The target was a type II toxin-antitoxin system RelE/ParE family toxin from Verrucomicrobiaceae.

Target sequence: MKVYFTDAARFESMEAHRWYLERSEKAAEGFLTCLEQATEWIAKHPATGRPLSERTRRHLMKVFPYLVIYRILQDAIWIIGVVHEKRDPHHWRHLL

Starting nanobody, numbered sequentially along the chain: QVQLQESGGGLVQAGGSLRLSCAASGNISGIEVYGWYRQAPGKEREFVAGIAGSYTKYADSVKGRFTISRDNAKNTVYLQMNSLKPEDTAVYYCAAYNFRLFRDYWGQGTQVTVSS

In silico complex, binder last:
């Protein structure tokens, strides 16, 4: 399935990547690799993410404490959020 | 290569307003995210505002007072700063991010000083 990122998810991915880049180039590279692996997994196994609502699922990234929030829409995957797992849920409740 | 040039900084009284500009030039076709950051003396650089397409985000300390906007025709990002406070005093940096290449670019910064 094709994978798309919303503008908000693009921004959140940049924020996460920049946070690691400012602390460790190795960690930043690892984050990008794991995000790519997560999107590939979701594209192949879209129903395996934990349901958050009727249309919205979450996938916990490996190694990094980030959730990938997504929807399955007309045979495409929409990444609608990339959020730290301990961040206050009210930041992404509106995505449900 | 991407160049970012900030302008519009200066000295302003508390309660006043300033508009910062960030002109982007060079190979900017892949730039999808812009933001403003600031750094006060002796403090870490902090996020102020960001824009990606129609999505905007603000730091809690500036919500309701600052507005980020973009003029695609001029390749320029703005930060309208209203109701300025002395704690807003900092060097303000424009930043751009190429999501596809996972690369960021930074301006040289512009000084904003808010007198009490």
């Amino acid at each position: 399935m094709k994978v798309y990122f919303t503008d908000a998810a693009r921004f959140e991915s940049m924020e996460a990547h920049r946070w690691y880049l400012e602390r460790s180039e190795k960690a930043a590279e690892g984050f990008l690799t794991c995000l790519e692996q997560a999107t590939e997994w979701i594209a192949k196994h879209p129903a395996t993410g934990r349901p958050l609502s009727e249309r919205t699922r979450r996938h916990l990234m490996k190694v990094f404490p980030y959730l990938v929030i997504y929807r399955i829409l007309q045979d495409a995957i929409w990444i609608i959020g990339v959020v730290h797992e301990k961040r206050d849920p009210h930041h992404w409740r509106h995505l449900l | 290569q991407v160049q970012l040039q900030e302008s519009g900084g200066g000295l302003v009284q508390a309660g006043g307003s300033l508009r910062l500009s960030c002109a982007a030039s060079g190979n900017i076709s892949g730039i999808e995210v812009y933001g403003w950051y600031r750094q006060a003396p002796g403090k870490e650089r902090e996020f102020v505002a960001g824009i990606a397409g129609s999505y905007t985000k603000y730091a809690d300390s500036v919500k309701g007072r600052f507005t980020i906007s973009r003029d695609n025709a001029k390749n320029t990002v703005y930060l309208q700063m209203n109701s300025l406070k002395p704690e807003d005093t900092a060097v303000y940096y424009c930043a751009a991010y190429n999501f596809r290449l996972f690369r960021d670019y930074w301006g040289q910064g512009t000084q904003v000083t808010v007198s009490s």

All structures and binding outcomes described here were computed rather than measured, with each outcome resting on the interface of a predicted complex.

The first trial changed Gly50 to Trp and Lys57 to Ile in CDR2, and Asp104 to Met in CDR3. Their predicted effect was to weaken binding, so the starting design remained the parent sequence, the best so far and the basis for the next trial. Where glycine had only grazed the target's Phe11, tryptophan lay against Met14, Glu15 and Arg18. However, the other substitutions removed salt bridges to the target's Glu15 and Arg18, and the nanobody shifted, also losing the bridge from its Arg45 to the target's Glu22. The new packing apparently did not compensate.

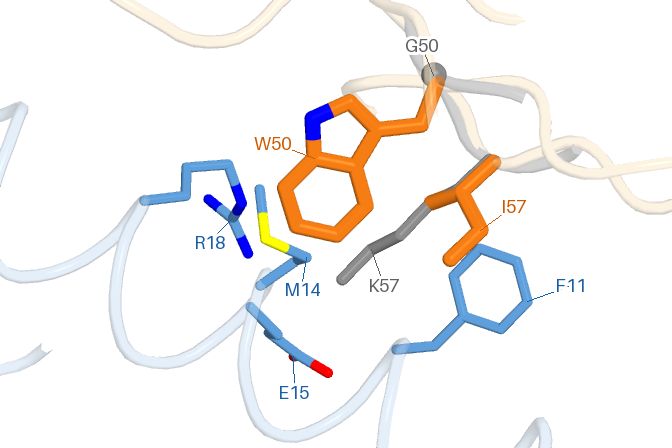
Lys57 to Ile and Gly50 to Trp, with the old binder laid onto the new pose, old side chains in gray, new ones in orange, and target Phe11, Met14, Glu15 and Arg18 in blue. Only one of the repeated predictions is pictured each time, with dashes for its possible hydrogen bonds; the description keeps to bonds found in a majority of the models.

Tyr97 to Lys, in CDR3, was predicted to enhance affinity and was carried forward. Tyrosine had packed against the target's Met14 and hydrogen-bonded to His17. Lysine kept the Met14 contact and formed a salt bridge with Glu15, despite the like charge of Arg18 nearby. The binder's Tyr37 also turned to Glu15, while its Lys57 let go of it. This reorganization around the acidic side chain may explain the gain.

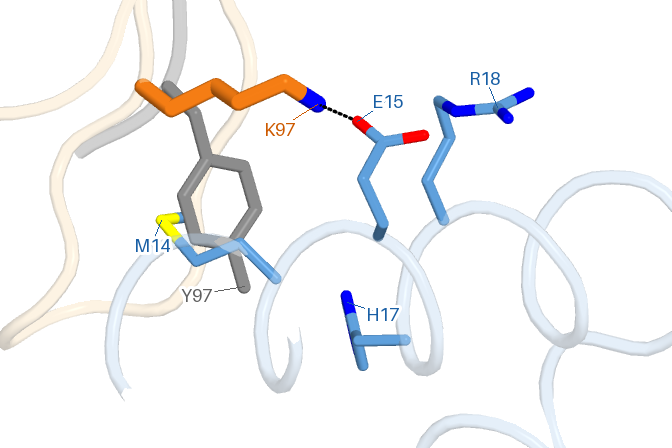
Tyr97 to Lys, with target Met14, Glu15, His17 and Arg18.

In the Asn98 to Ser variant, predicted recognition of the target was far poorer than for the parent sequence. This CDR3 asparagine had only brushed the target's Met14, and serine made no stable contact. The neighboring Lys97, however, lost its salt bridge to the target's Glu15, which suggested that Asn98 mattered indirectly, perhaps by shaping the loop.

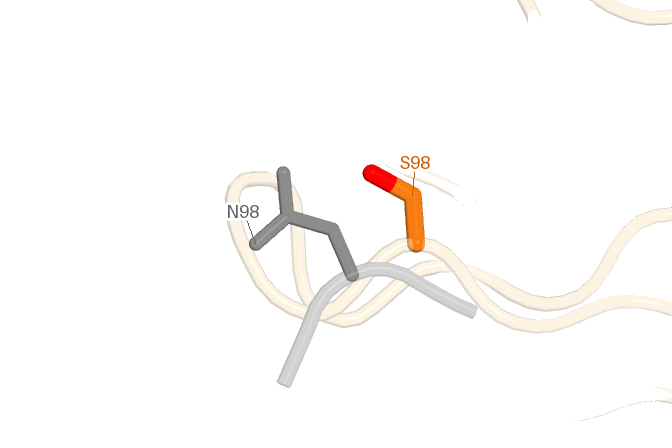
Asn98 to Ser, with no target residue close enough to be drawn.

The next trial combined Lys57 to Arg, Lys97 back to Tyr, and Asp104 to Leu, giving a better predicted binder that became the parent sequence. Arginine, like the lysine before it, rested on the target's Phe11 and paired with Glu12. Tyr97 gave up the Glu15 salt bridge and recovered its hydrogen bond to His17. Asp104 had by then been making little contact, whereas leucine packed against the target's Arg18 and Leu21. A hydrophobic side chain plausibly suited that stretch of helix, although its contribution was not isolated.

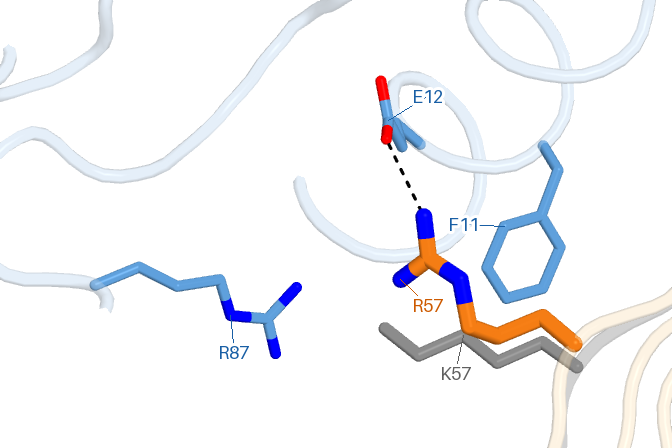
Lys57 to Arg, with target Phe11, Glu12 and Arg87.

Val33 to Glu in CDR1, together with Arg57 to Tyr and Tyr97 to Leu, weakened predicted binding and was not kept. The nanobody adopted a different pose, in which Glu33 and Tyr57 both left the target's Phe11 and engaged Arg18. Leu97 touched the target's His17 and Leu32 but could not supply the hydrogen bond of tyrosine. Placing a charge where valine had covered Phe11 and Met14 may have disfavored the earlier arrangement.

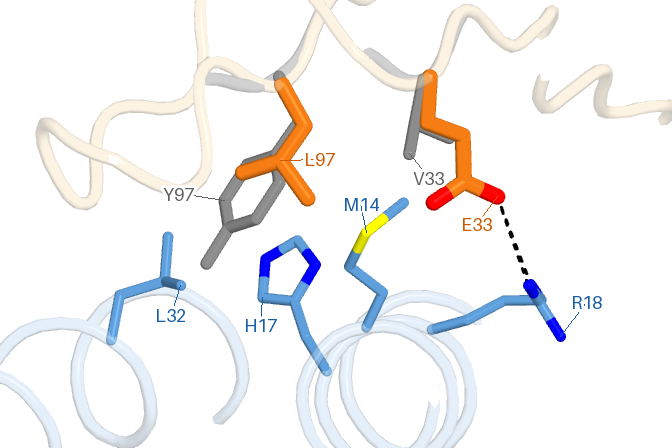
Tyr97 to Leu and Val33 to Glu, with the old binder laid onto the new pose and target Met14, His17, Arg18 and Leu32 drawn.

Arg57 to Lys was computed to be roughly affinity-neutral, and the parent sequence kept its arginine. Lysine still lay against the target's Phe11, near the like-charged Arg87, but formed no salt bridge with Glu12. That bridge therefore seemed to contribute little.

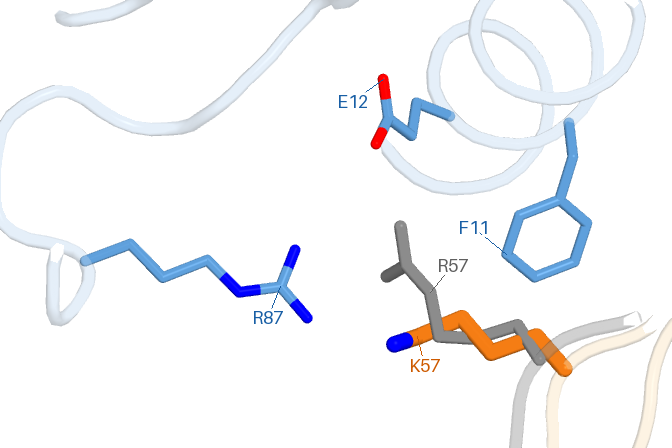
Arg57 to Lys, with target Phe11, Glu12 and Arg87.

With Gly35 to Ile in CDR1, modelled recognition was far poorer. Isoleucine packed against the target's Met14, which glycine had scarcely reached, but the binder's Tyr37 lost its own contact with that methionine. Val33 also came away from the target's Arg10, and the framework's Glu44 from the target's Arg23. The space left by glycine may have been needed for the surrounding residues to seat properly.

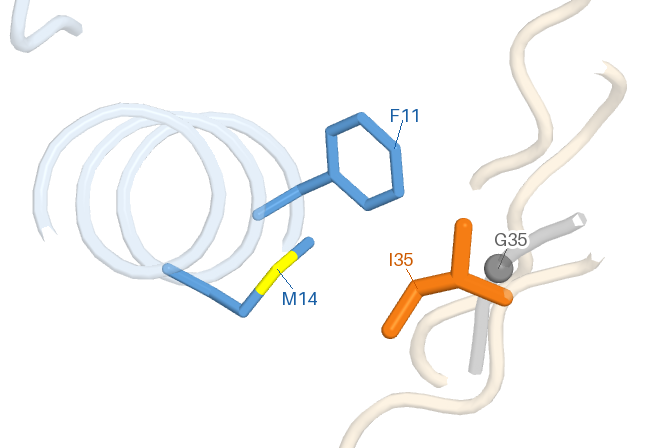
Gly35 to Ile, with target Phe11 and Met14.

Tyr55 to Pro in CDR2, with Phe99 to Glu and Phe102 to Tyr in CDR3, gave a far worse predicted binder. The variant could not be placed reliably on the target, so its contacts could not be interpreted. In the parent sequence, Tyr55 had covered the target's Asp7, Ala8 and Phe11, Phe99 had lain against Phe5, Arg10 and Ser13, and Phe102 had met Leu32. Altering these aromatic side chains together probably removed too much nonpolar packing.

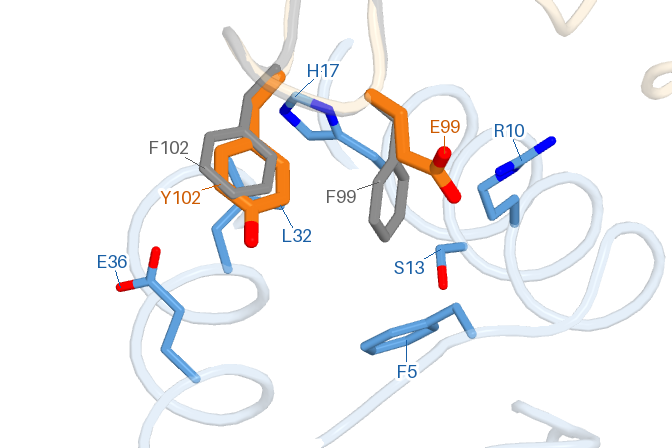
Phe102 to Tyr and Phe99 to Glu, with the variant laid onto the earlier design's pose and target Phe5, Arg10, Ser13, His17, Leu32 and Glu36 drawn.

The predicted effect of Thr56 to Pro was to weaken binding greatly. Neither side chain at this CDR2 position made lasting contact with the target, but the adjacent Tyr55 lost its packing against the target's Phe11. Proline restricts the backbone and lacks an amide hydrogen, so it may have distorted the loop that presented the tyrosine.

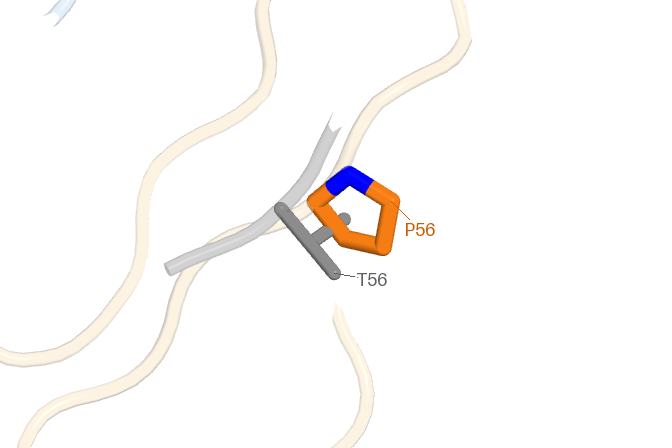
Thr56 to Pro, with no target residue near enough to be shown.

The combination of Val33 to Ser, Tyr97 to Trp and Phe99 to Gln was predicted to reduce affinity sharply. Serine hardly reached the target's Arg10, Phe11 and Met14, all of which valine had packed against. Tryptophan spread across the target's Ser13, Met14, His17 and Leu32 without the hydrogen bond to His17, and glutamine retained Phe5 and Arg10 but not Ser13. Reduced hydrophobic contact at positions 33 and 99 was a plausible cause, though the effects could not be separated.

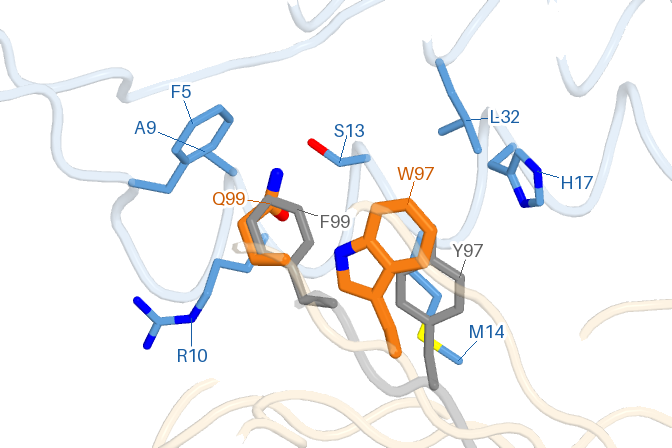
Tyr97 to Trp and Phe99 to Gln, with target Phe5, Ala9, Arg10, Ser13, Met14, His17 and Leu32.

In the Val33 to Ile variant, predicted recognition was better, and this became the parent sequence. Isoleucine met the same target residues as valine, namely Arg10, Phe11 and Met14, while the binder's Tyr37 moved its packing from the target's Met14 to Glu15. Isoleucine keeps the branching of valine and adds one carbon, which probably filled this largely nonpolar site more completely.

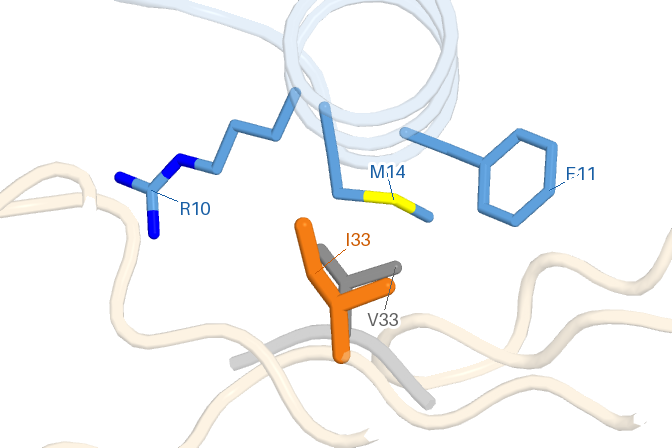
Val33 to Ile, with target Arg10, Phe11 and Met14.

Ile33 to Leu, Gly53 to Arg and Leu104 to Ile together produced a far worse predicted binder. Leu33 held the target's Phe11 and Met14 but lost Arg10. In CDR2, Arg53 formed no salt bridge with the target's nearby Asp7, and the adjacent Ala52 lost its contact there. Ile104 retained the target's Arg18 and Leu21 and added Glu22. The altered branching at position 33 or the loss of a flexible glycine could each have been responsible.

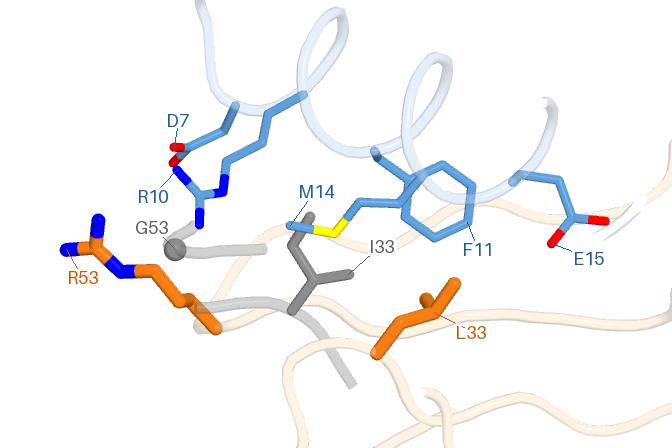
Ile33 to Leu and Gly53 to Arg, with target Asp7, Arg10, Phe11, Met14 and Glu15.

When Tyr97 to Trp was made alone, its computed effect was to weaken binding. The larger ring packed against the target's Met14 and Arg18 and hydrogen-bonded to the Met14 backbone, but gave up both the packing and the hydrogen bond with His17. These new contacts appeared to be a poor exchange for those of tyrosine.

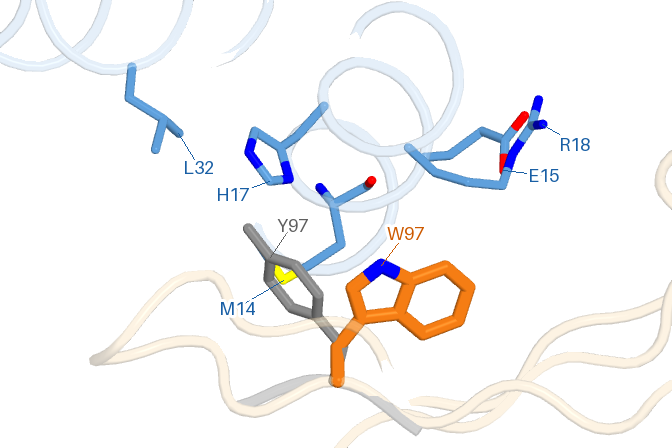
Tyr97 to Trp, with target Met14, Glu15, His17, Arg18 and Leu32.

Tyr97 to Asn was predicted to be affinity-reducing. Asparagine still touched the target's Met14 but no longer engaged His17. Although its amide can form hydrogen bonds, it was probably too short to take over from the tyrosine hydroxyl.

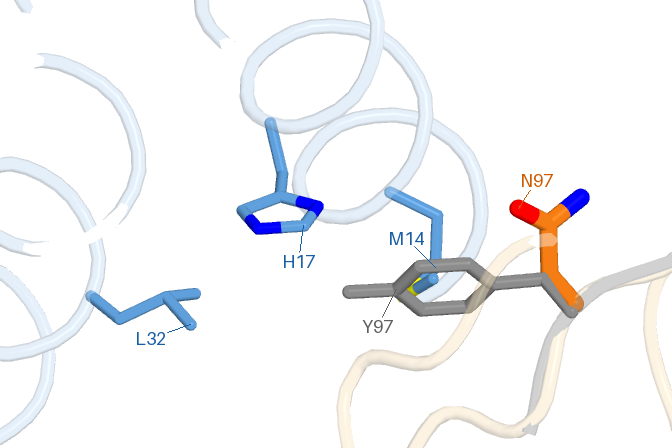
Tyr97 to Asn, with target Met14, His17 and Leu32.

In the variant carrying Gly50 to Met, Gly53 to Ser and Tyr55 to Trp, all in CDR2, modelled recognition was far poorer. Met50 found no stable partner, and Ser53 stayed at the fringe of the target's Asp7. Trp55 kept the target's Phe11 but lost Asp7 and Ala8, while the binder's Ile33 came off Phe11 and its Ala52 off Asp7. Added bulk seemed to have loosened the fit of this loop, though no single substitution could be blamed.

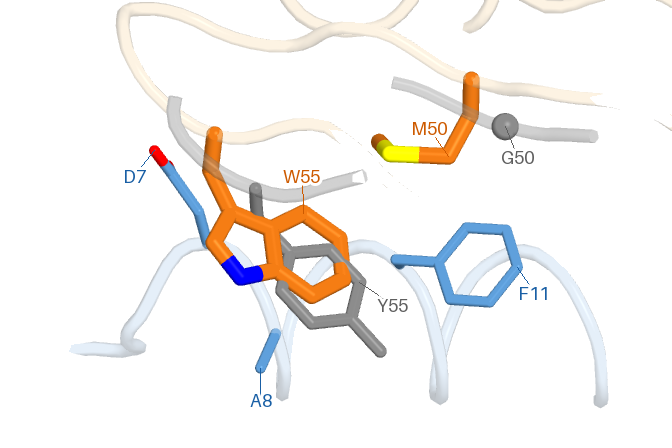
Tyr55 to Trp and Gly50 to Met, with target Asp7, Ala8 and Phe11.

Phe102 to Glu brought essentially no change in predicted binding and was not adopted. Glutamate packed against the target's Leu32 as phenylalanine had, presumably through its methylene groups. An aromatic ring thus appeared dispensable at this CDR3 position.

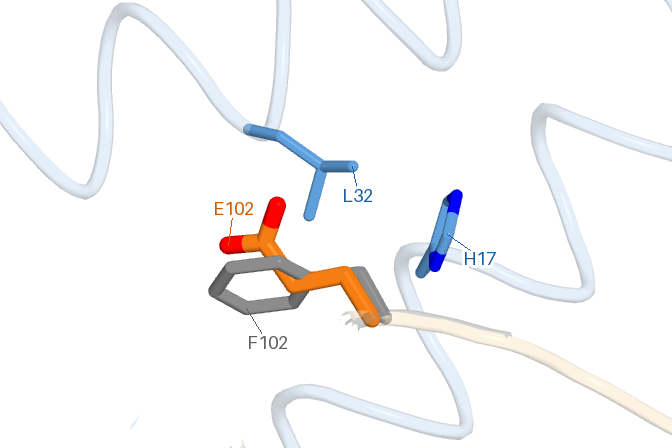
Phe102 to Glu, with target His17 and Leu32.

What Tyr97 to Thr did to predicted binding was to weaken it greatly. Threonine retained the target's Met14 but lost His17, and the binder's Leu104 came away from the target's Leu21. Like asparagine, threonine probably lacked the reach to meet a polar partner, and the loss at Leu21 may explain its larger penalty.

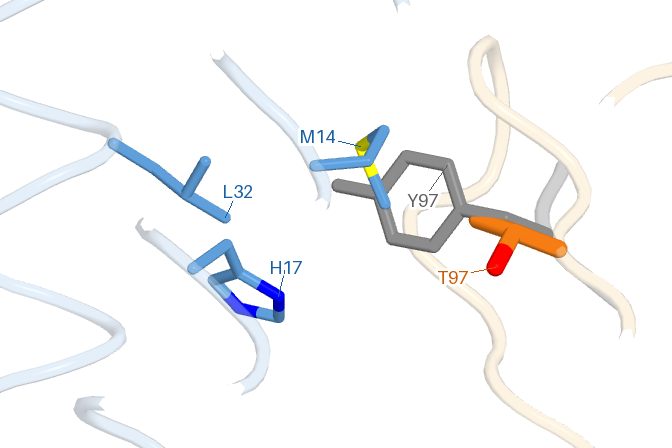
Tyr97 to Thr, with target Met14, His17 and Leu32.

Arg57 to Val was close to affinity-neutral in the prediction, and the parent sequence was retained. Valine preserved the packing against the target's Phe11 and removed the positive charge near Arg87. Since lysine had also been tolerated, contact with Phe11 seemed to matter more here than charge.

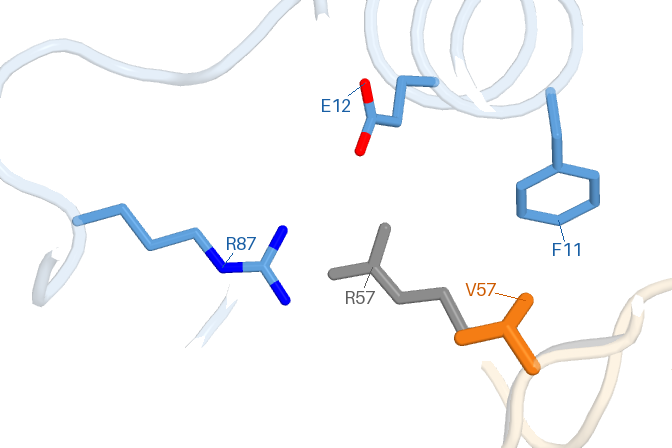
Arg57 to Val, with target Phe11, Glu12 and Arg87.

In the Tyr55 to Ile variant, predicted recognition was far poorer. Isoleucine still contacted the target's Asp7 and Ala8 but not Phe11, and the binder's Ala52 lost Asp7. Hydrophobicity alone was apparently insufficient, as only tyrosine, among the residues tried here, was seen to span from Asp7 to Phe11.

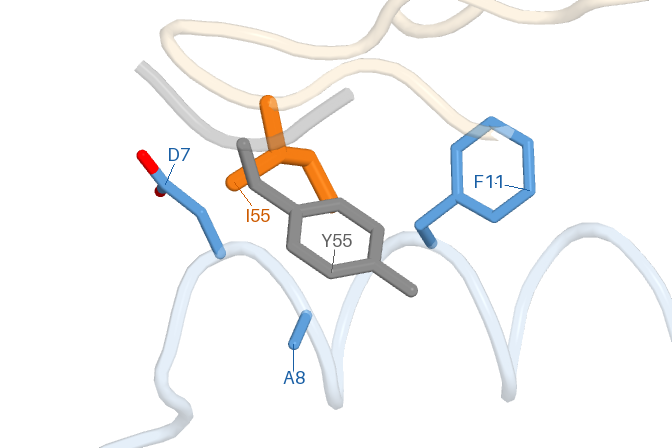
Tyr55 to Ile, with target Asp7, Ala8 and Phe11.

The best design overall differed from the start by Val33 to Ile, Lys57 to Arg and Asp104 to Leu. It was predicted to bind far better than the starting nanobody, and its interface was modelled with confidence.

Final sequence: QVQLQESGGGLVQAGGSLRLSCAASGNISGIEIYGWYRQAPGKEREFVAGIAGSYTRYADSVKGRFTISRDNAKNTVYLQMNSLKPEDTAVYYCAAYNFRLFRLYWGQGTQVTVSS

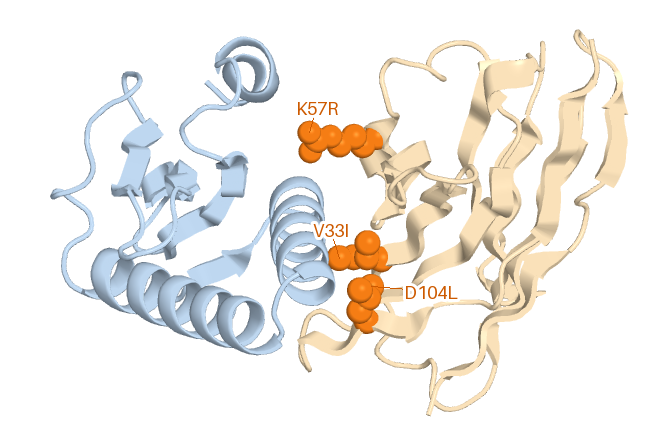
The whole final complex, with the target in pale blue, the binder in pale orange, and side chains that differ from the start as orange spheres.

Taken together, the predictions favored close, largely nonpolar coverage of the target's helical surface from Asp7 to Leu21. The target's Phe11 was central, contacted by the binder's Ile33, Phe47, Tyr55 and Arg57. Position 33 was best served by isoleucine, and position 55 by tyrosine. Position 97 favored a long side chain with a polar tip, either tyrosine reaching the target's His17 or, in an earlier background, lysine reaching Glu15. The binder's Phe99 against the target's Phe5 and Arg10, and its Leu104 against Arg18 and Leu21, extended the packing, although neither was tested alone. The binder's Glu32, Tyr37 and Glu44, never varied, supplied polar contacts to the target's Arg10, Glu15 and Arg23, respectively.

Binder positions 57 and 102 tolerated changes of charge as long as their packing remained. The predictions argued against a bulky residue at Gly35, proline at Thr56, serine at Asn98, and either short polar residues or tryptophan at position 97. Replacing Gly50 or Gly53, or putting a polar residue at 33 or 99, also fared poorly, though only ever in combination with other substitutions. Residues that scarcely touched the target were thus not necessarily free to vary, probably because they allowed their neighbors to fit.